The target was the pyocin activator protein PrtN from Rhodobacterales, possibly a single domain of it: MDTTELLLKHYGFRPYIPLAEAGSLWGHTEKTMKDKIDSGEIRLPYFTSDGKQKSVKLVRVANIATILDQRSAEADREFAKLWS

The starting binder was a nanobody, numbered here sequentially along its chain: QVQLQESGGGLVQAGGSLRLSCAASGRDISLLTIGWFRQAPGKEREFVAAIEWLLGSTKYVDSVKGRFTISRDNSKNTVYLEMNSLKPEDTAVYYCGAAHLFAPDIASPDEYVYWGQGTQVTVSS

The site was largely helical and hydrophobic. The nanobody's CDR1 lay against the target's His10 and Leu25, CDR2 covered Thr3, Leu6, Leu7 and Leu68, and CDR3 ran along Ser24 to Gly27 and reached Ile64, Ile67, Leu68 and Arg71. Every structure and outcome here was computed, not measured. Each candidate was compared with its parent, the best design up to that point.

The first candidate had serines in place of the binder's Leu31, which touched the target's His10 and Leu25, and Leu101, which touched Leu25 and Leu68. The pair was predicted to impair binding severely. No reliable pose emerged, probably because small polar side chains could not cover this greasy surface.

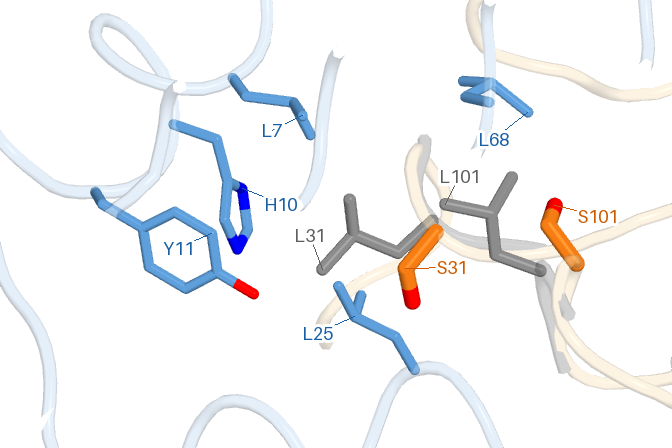
Serines at binder positions 31 and 101, laid onto the parent's pose near target His10, Leu25 and Leu68, with old side chains gray, new ones orange and target residues blue. Here and below, any dashes link polar atoms that lie close in one sampled model; the text counts only contacts that most of the models share.

Next came methionine in place of Phe102, whose ring sat among the target's Leu25, Trp26, Ile64, Ile67, Leu68 and Arg71. The modelled binder held about as tightly, and the parent was kept. Methionine missed Ile64 but retained most of the packing and the backbone hydrogen bond to Leu25, so a ring seemed dispensable.

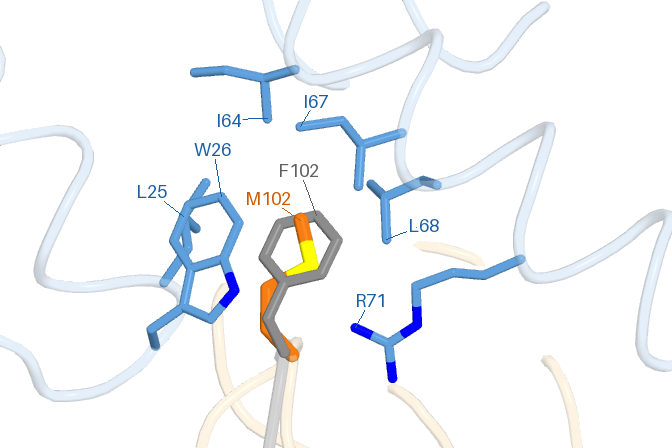
Methionine in place of Phe102, among target Leu25, Trp26, Ile64, Ile67, Leu68 and Arg71.

Alanine in place of Leu55 was paired with valine in place of Leu101; both leucines had touched the target's Leu68, and they also reached Thr3 and Leu25, respectively. Against the parent, this diminished predicted binding. The pose was uncertain, and either shortened side chain might have left Leu68 poorly covered.

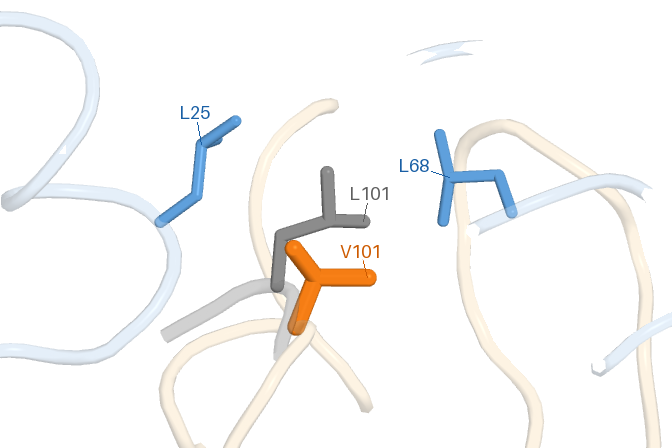
Valine in place of Leu101, beside target Leu25 and Leu68.

Another candidate put tyrosine in place of Leu31, by the target's His10 and Leu25, and phenylalanine in place of Leu55, by Thr3 and Leu68. Computed affinity decreased sharply. With no dependable pose, I could only suspect that one or both rings were too bulky.

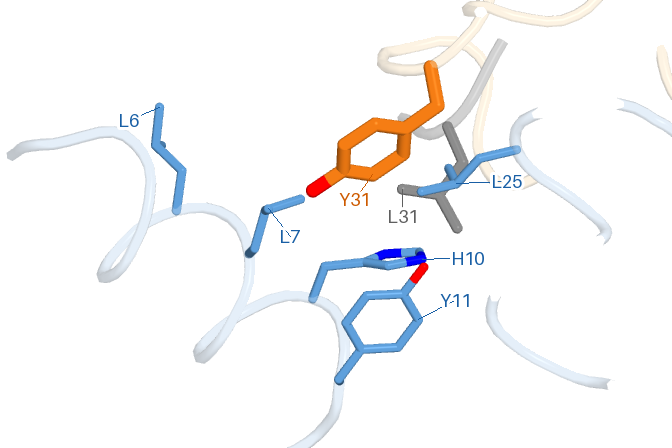
Tyrosine in place of Leu31, near target Leu7, His10, Tyr11 and Leu25.

Asparagine in place of Leu31 then came with leucine in place of Phe102, replacing two residues that both packed against the target's Leu25. Predicted binding fell steeply, and the model found no convincing arrangement. An amide may have suited that nonpolar surface badly, though the change at 102 could also have contributed.

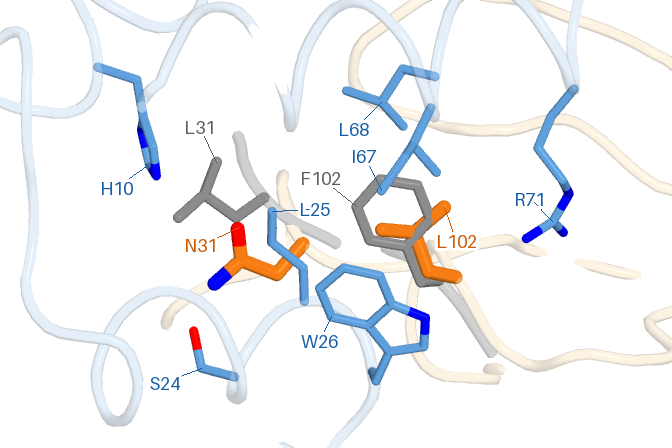
Asparagine at binder position 31 and leucine at 102, near target His10, Leu25, Trp26 and Leu68.

Glutamate was tried in place of Ser30, which only grazed the target's His10. In the model it enhanced binding, and this candidate became the parent. Glu30 lay against His10 and hydrogen-bonded to it, presumably because the longer side chain brought an acceptor within reach of the imidazole.

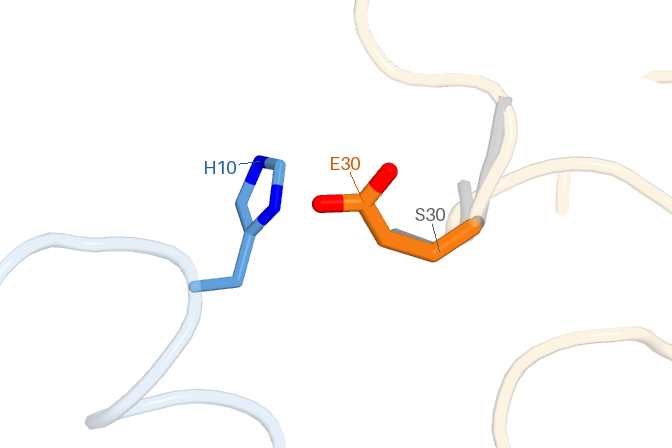
Glutamate in place of Ser30, beside target His10.

Proline in place of Leu32 and alanine in place of Pro104 altered two binder residues with no lasting target contact. This binder was predicted to hold far less tightly and had no trustworthy pose. Lost contacts could not account for that, but adding or removing a proline may have reshaped a loop.

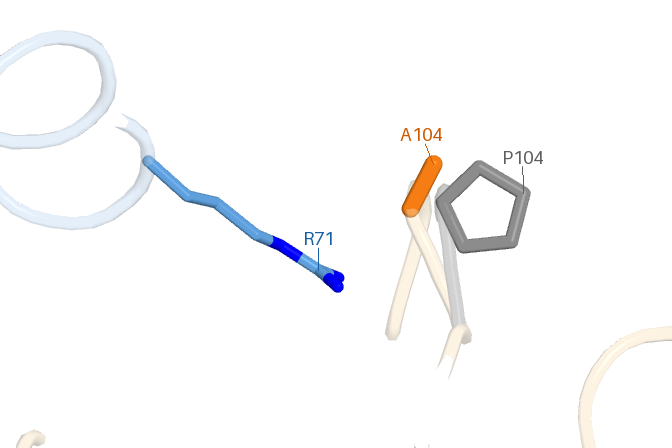
Alanine in place of Pro104, laid onto the parent's pose near target Arg71.

Tyrosine then went in place of Glu30, the hydrogen-bond partner of the target's His10. Predicted binding was weaker than the parent's. Tyr30 made no consistent contact, which suggested that glutamate's hydrogen bond mattered more than side-chain size.

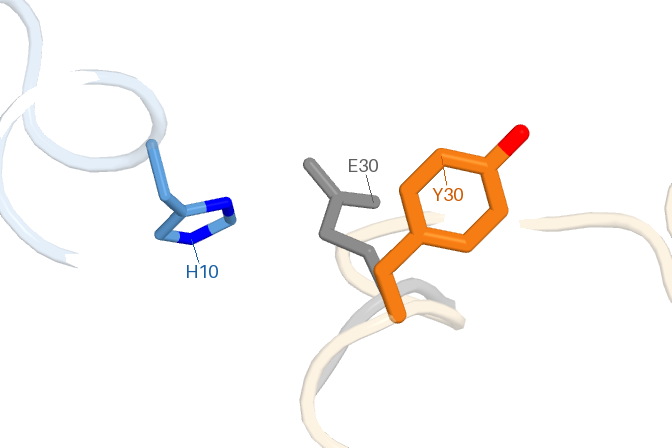
Tyrosine in place of Glu30, near target His10.

In CDR2, methionine in place of Glu52, by now only brushing the target's Leu68, was combined with lysine in place of Ser57, which had no stable contact. Computed affinity increased, and both changes were carried forward. Met52 packed against Leu68, while Lys57 lay on the target's Ser72 and formed a salt bridge with Asp76. Either gain could have outweighed the loss of a hydrogen bond from the binder's Leu101 backbone to the target's Arg71.

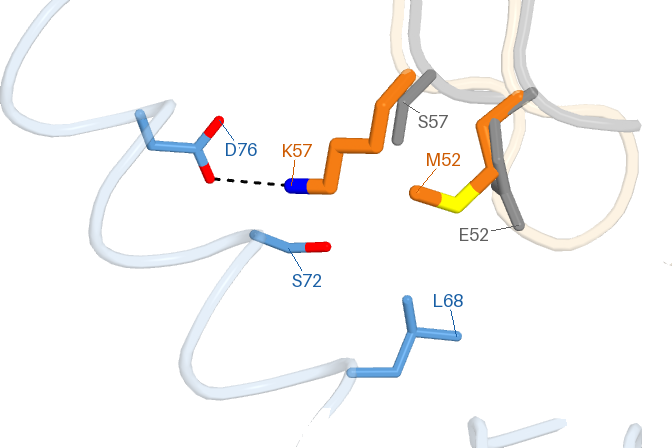
Methionine at binder position 52 and lysine at 57, facing target Leu68, Ser72 and Asp76.

Leucine was next tested alone in place of Phe102, in the pocket around the target's Trp26, Ile64 and Ile67. Modelled binding fell. Leu102 missed Ile64, and the binder's Met52 came away from the target's Leu68. Methionine had missed Ile64 without penalty, so leucine's branched shape was a likelier cause.

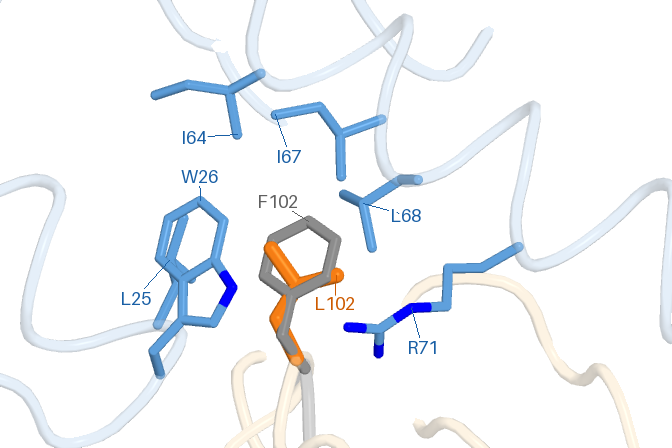
Leucine in place of Phe102, among target Leu25, Trp26, Ile64, Ile67, Leu68 and Arg71.

Methionine in place of Phe102, in that same pocket, returned alongside serine in place of Lys59, which had no regular target contact. The pair was predicted to enhance binding and gave the new parent. Met102 kept the target's Leu25, Trp26, Ile67 and Leu68 but lost Ile64 and Arg71, and the binder's Ala103 also lost its backbone hydrogen bond to Arg71. Ser59 made no firm contact, so the contacts left the gain unexplained.

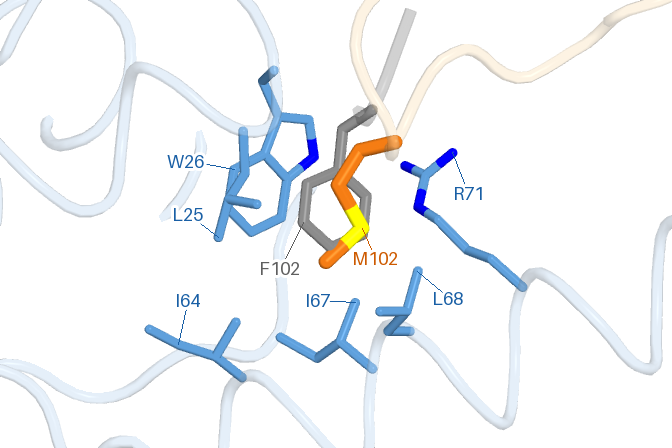
Methionine in place of Phe102, with target Leu25, Trp26, Ile64, Ile67, Leu68 and Arg71.

Isoleucine in place of Leu55, which touched the target's Thr3 and Leu68, came with glycine in place of Asp105, which had no sustained contact. The modelled binder held more tightly, and both changes were kept. Ile55 shifted onto the target's Leu6, Gly105 just brushed Glu78, and the binder's Ser59 now met Phe79. Better packing or the removal of an acid near Glu78 might have helped.

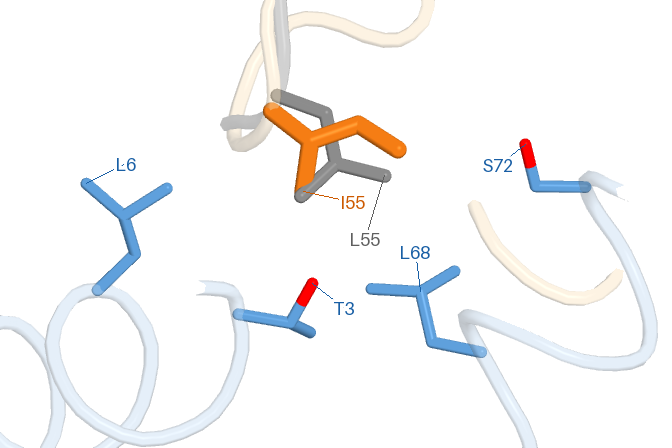
Isoleucine in place of Leu55, near target Thr3, Leu6, Leu68 and Ser72.

One candidate put leucine in place of Ile55, on the target's Leu6, and serine in place of Lys57, on Ser72 and Asp76. Predicted binding was greatly diminished. Leu55 returned to Thr3 and Leu68, Ser57 scarcely reached Ser72, and the binder's Phe47 left the target's Phe79. The missing salt bridge was probably part of the cost.

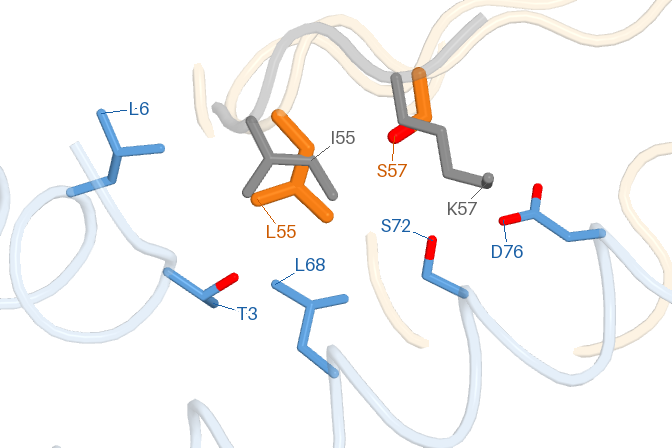
Leucine at binder position 55 and serine at 57, near target Thr3, Leu6, Leu68, Ser72 and Asp76.

Methionine was tried in place of Lys57, the partner of the target's Ser72 and Asp76. Computed affinity dropped sharply. Met57 still lay on Ser72, but the salt bridge was gone, as was the contact of the binder's Asp62 with the target's Trp83. Length without charge apparently was not enough.

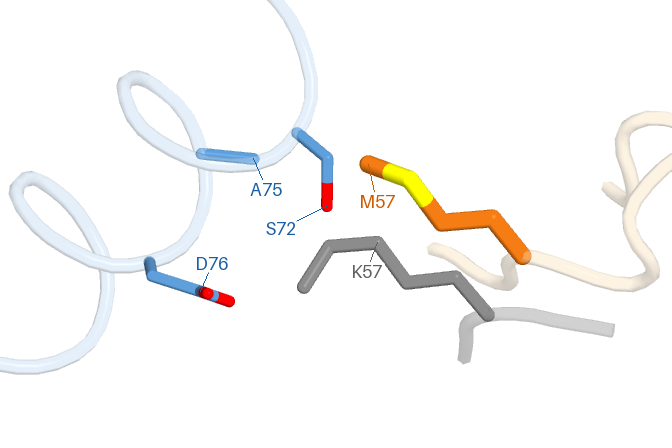
Methionine in place of Lys57, beside target Ser72, Ala75 and Asp76.

Valine in place of Leu54, on the target's Leu6 and Leu7, was paired with asparagine in place of Ala107, on its Phe79. Predicted binding fell. Both new residues kept the same partners, so the contacts gave no explanation; valine may have packed more loosely, or the amide suited the ring poorly.

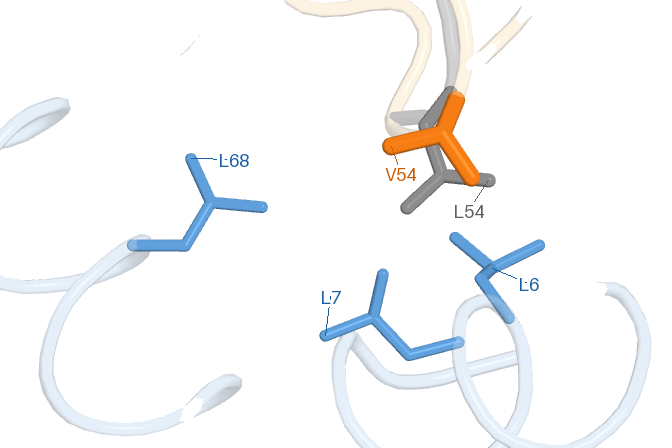
Valine in place of Leu54, near target Leu6, Leu7 and Leu68.

Tyrosine in place of Leu54, on the target's Leu6 and Leu7, came with asparagine in place of His100, which hydrogen-bonded to the target's Ser24 backbone and lay on Trp26 and Gly27. In the model this badly impaired binding, leaving no credible pose. Crowding at 54 and a weakened CDR3 anchor were both possible causes.

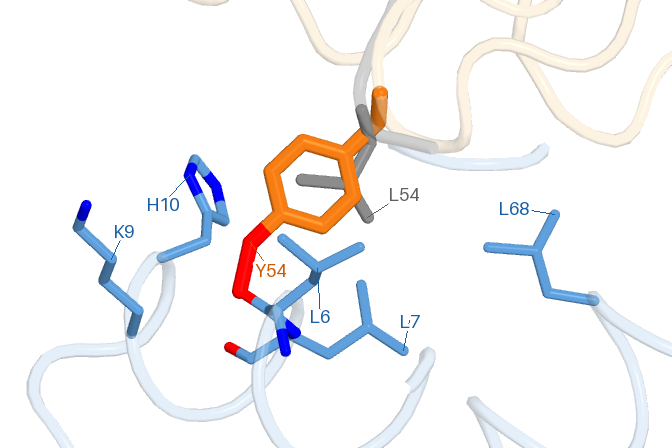
Tyrosine in place of Leu54, near target Leu6, Leu7, Lys9 and His10.

Isoleucine in place of Leu31, on the target's His10 and Leu25, was combined with phenylalanine in place of Leu54, on Leu6 and Leu7. The binder was predicted to hold much less tightly. Both kept their partners, with Ile31 adding Ser24 and Phe54 adding His10. However, the binder's Ile55 lost Leu6, its His100 lost the Ser24 hydrogen bond, and its Leu101 stopped packing on Leu25, as though the new shapes had displaced their neighbours.

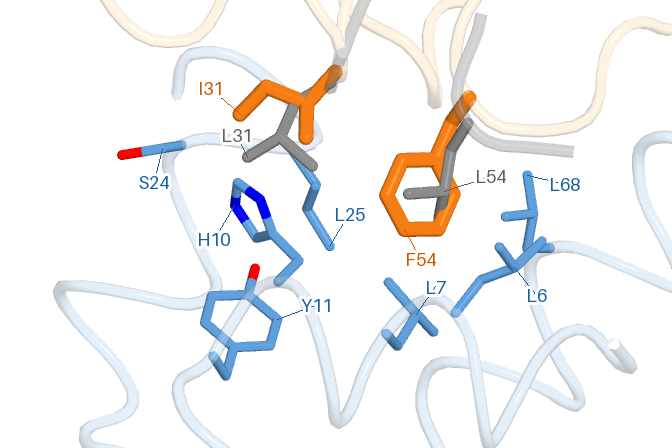
Isoleucine at binder position 31 and phenylalanine at 54, near target Leu6, Leu7, His10, Ser24 and Leu25.

Serine was also tested alone in place of Lys57, which bridged to the target's Asp76 and touched Ser72. Predicted binding was weaker than the parent's. Ser57 hydrogen-bonded to Ser72, which apparently could not replace the salt bridge. The binder's Ile55 slid from the target's Leu6 to Thr3 and Leu68, and its Ile106 and Ala107 left Phe79. The loss was smaller than when Leu55 accompanied this serine, hinting that isoleucine was preferable there.

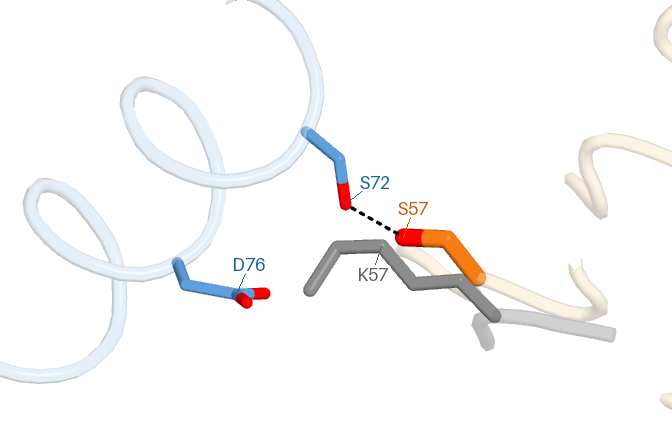
Serine in place of Lys57, near target Ser72 and Asp76.

The best design overall carried Glu30, Met52, Ile55, Lys57, Ser59, Met102 and Gly105: QVQLQESGGGLVQAGGSLRLSCAASGRDIELLTIGWFRQAPGKEREFVAAIMWLIGKTSYVDSVKGRFTISRDNSKNTVYLEMNSLKPEDTAVYYCGAAHLMAPGIASPDEYVYWGQGTQVTVSS

It was predicted to bind far better than the start, with a confidently modelled interface. Its Met52 now rested on the target's Ser72. Its Phe47, Ser59, Ile106 and Ala107 surrounded the target's Phe79, and framework residues Val61, Asp62 and Lys65 met Trp83.

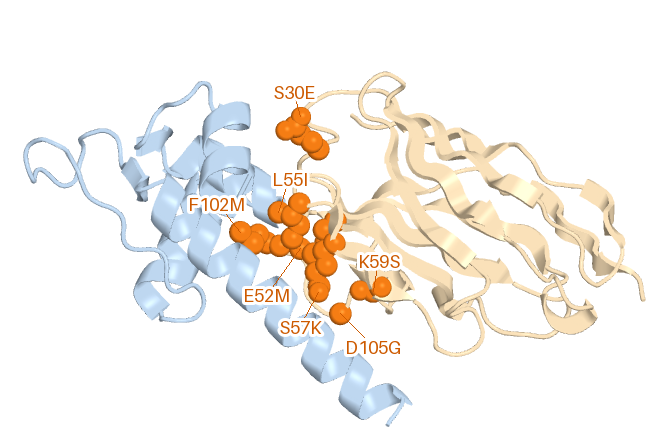
The final complex, with the target pale blue, the binder pale orange and side chains that differ from the start as orange spheres.

For this target, the predictions favored a closely fitted hydrophobic core with polar partners at its edges. The core used the binder's leucines at 31, 54 and 101 and isoleucine at 55 against the target's Leu6, Leu7, Leu25 and Leu68, although these positions were only ever changed in pairs. Binder position 102 took methionine or phenylalanine better than leucine, and His100 and the CDR3 backbone held the target's Ser24 and Leu25 through hydrogen bonds. The clearest preferences were for glutamate at 30, facing the target's His10, and lysine at 57, facing its Asp76. The predictions argued against removing that lysine's charge and, less directly, against shrinking the core leucines, making them polar, putting rings at 31, 54 or 55, or moving prolines in the loops.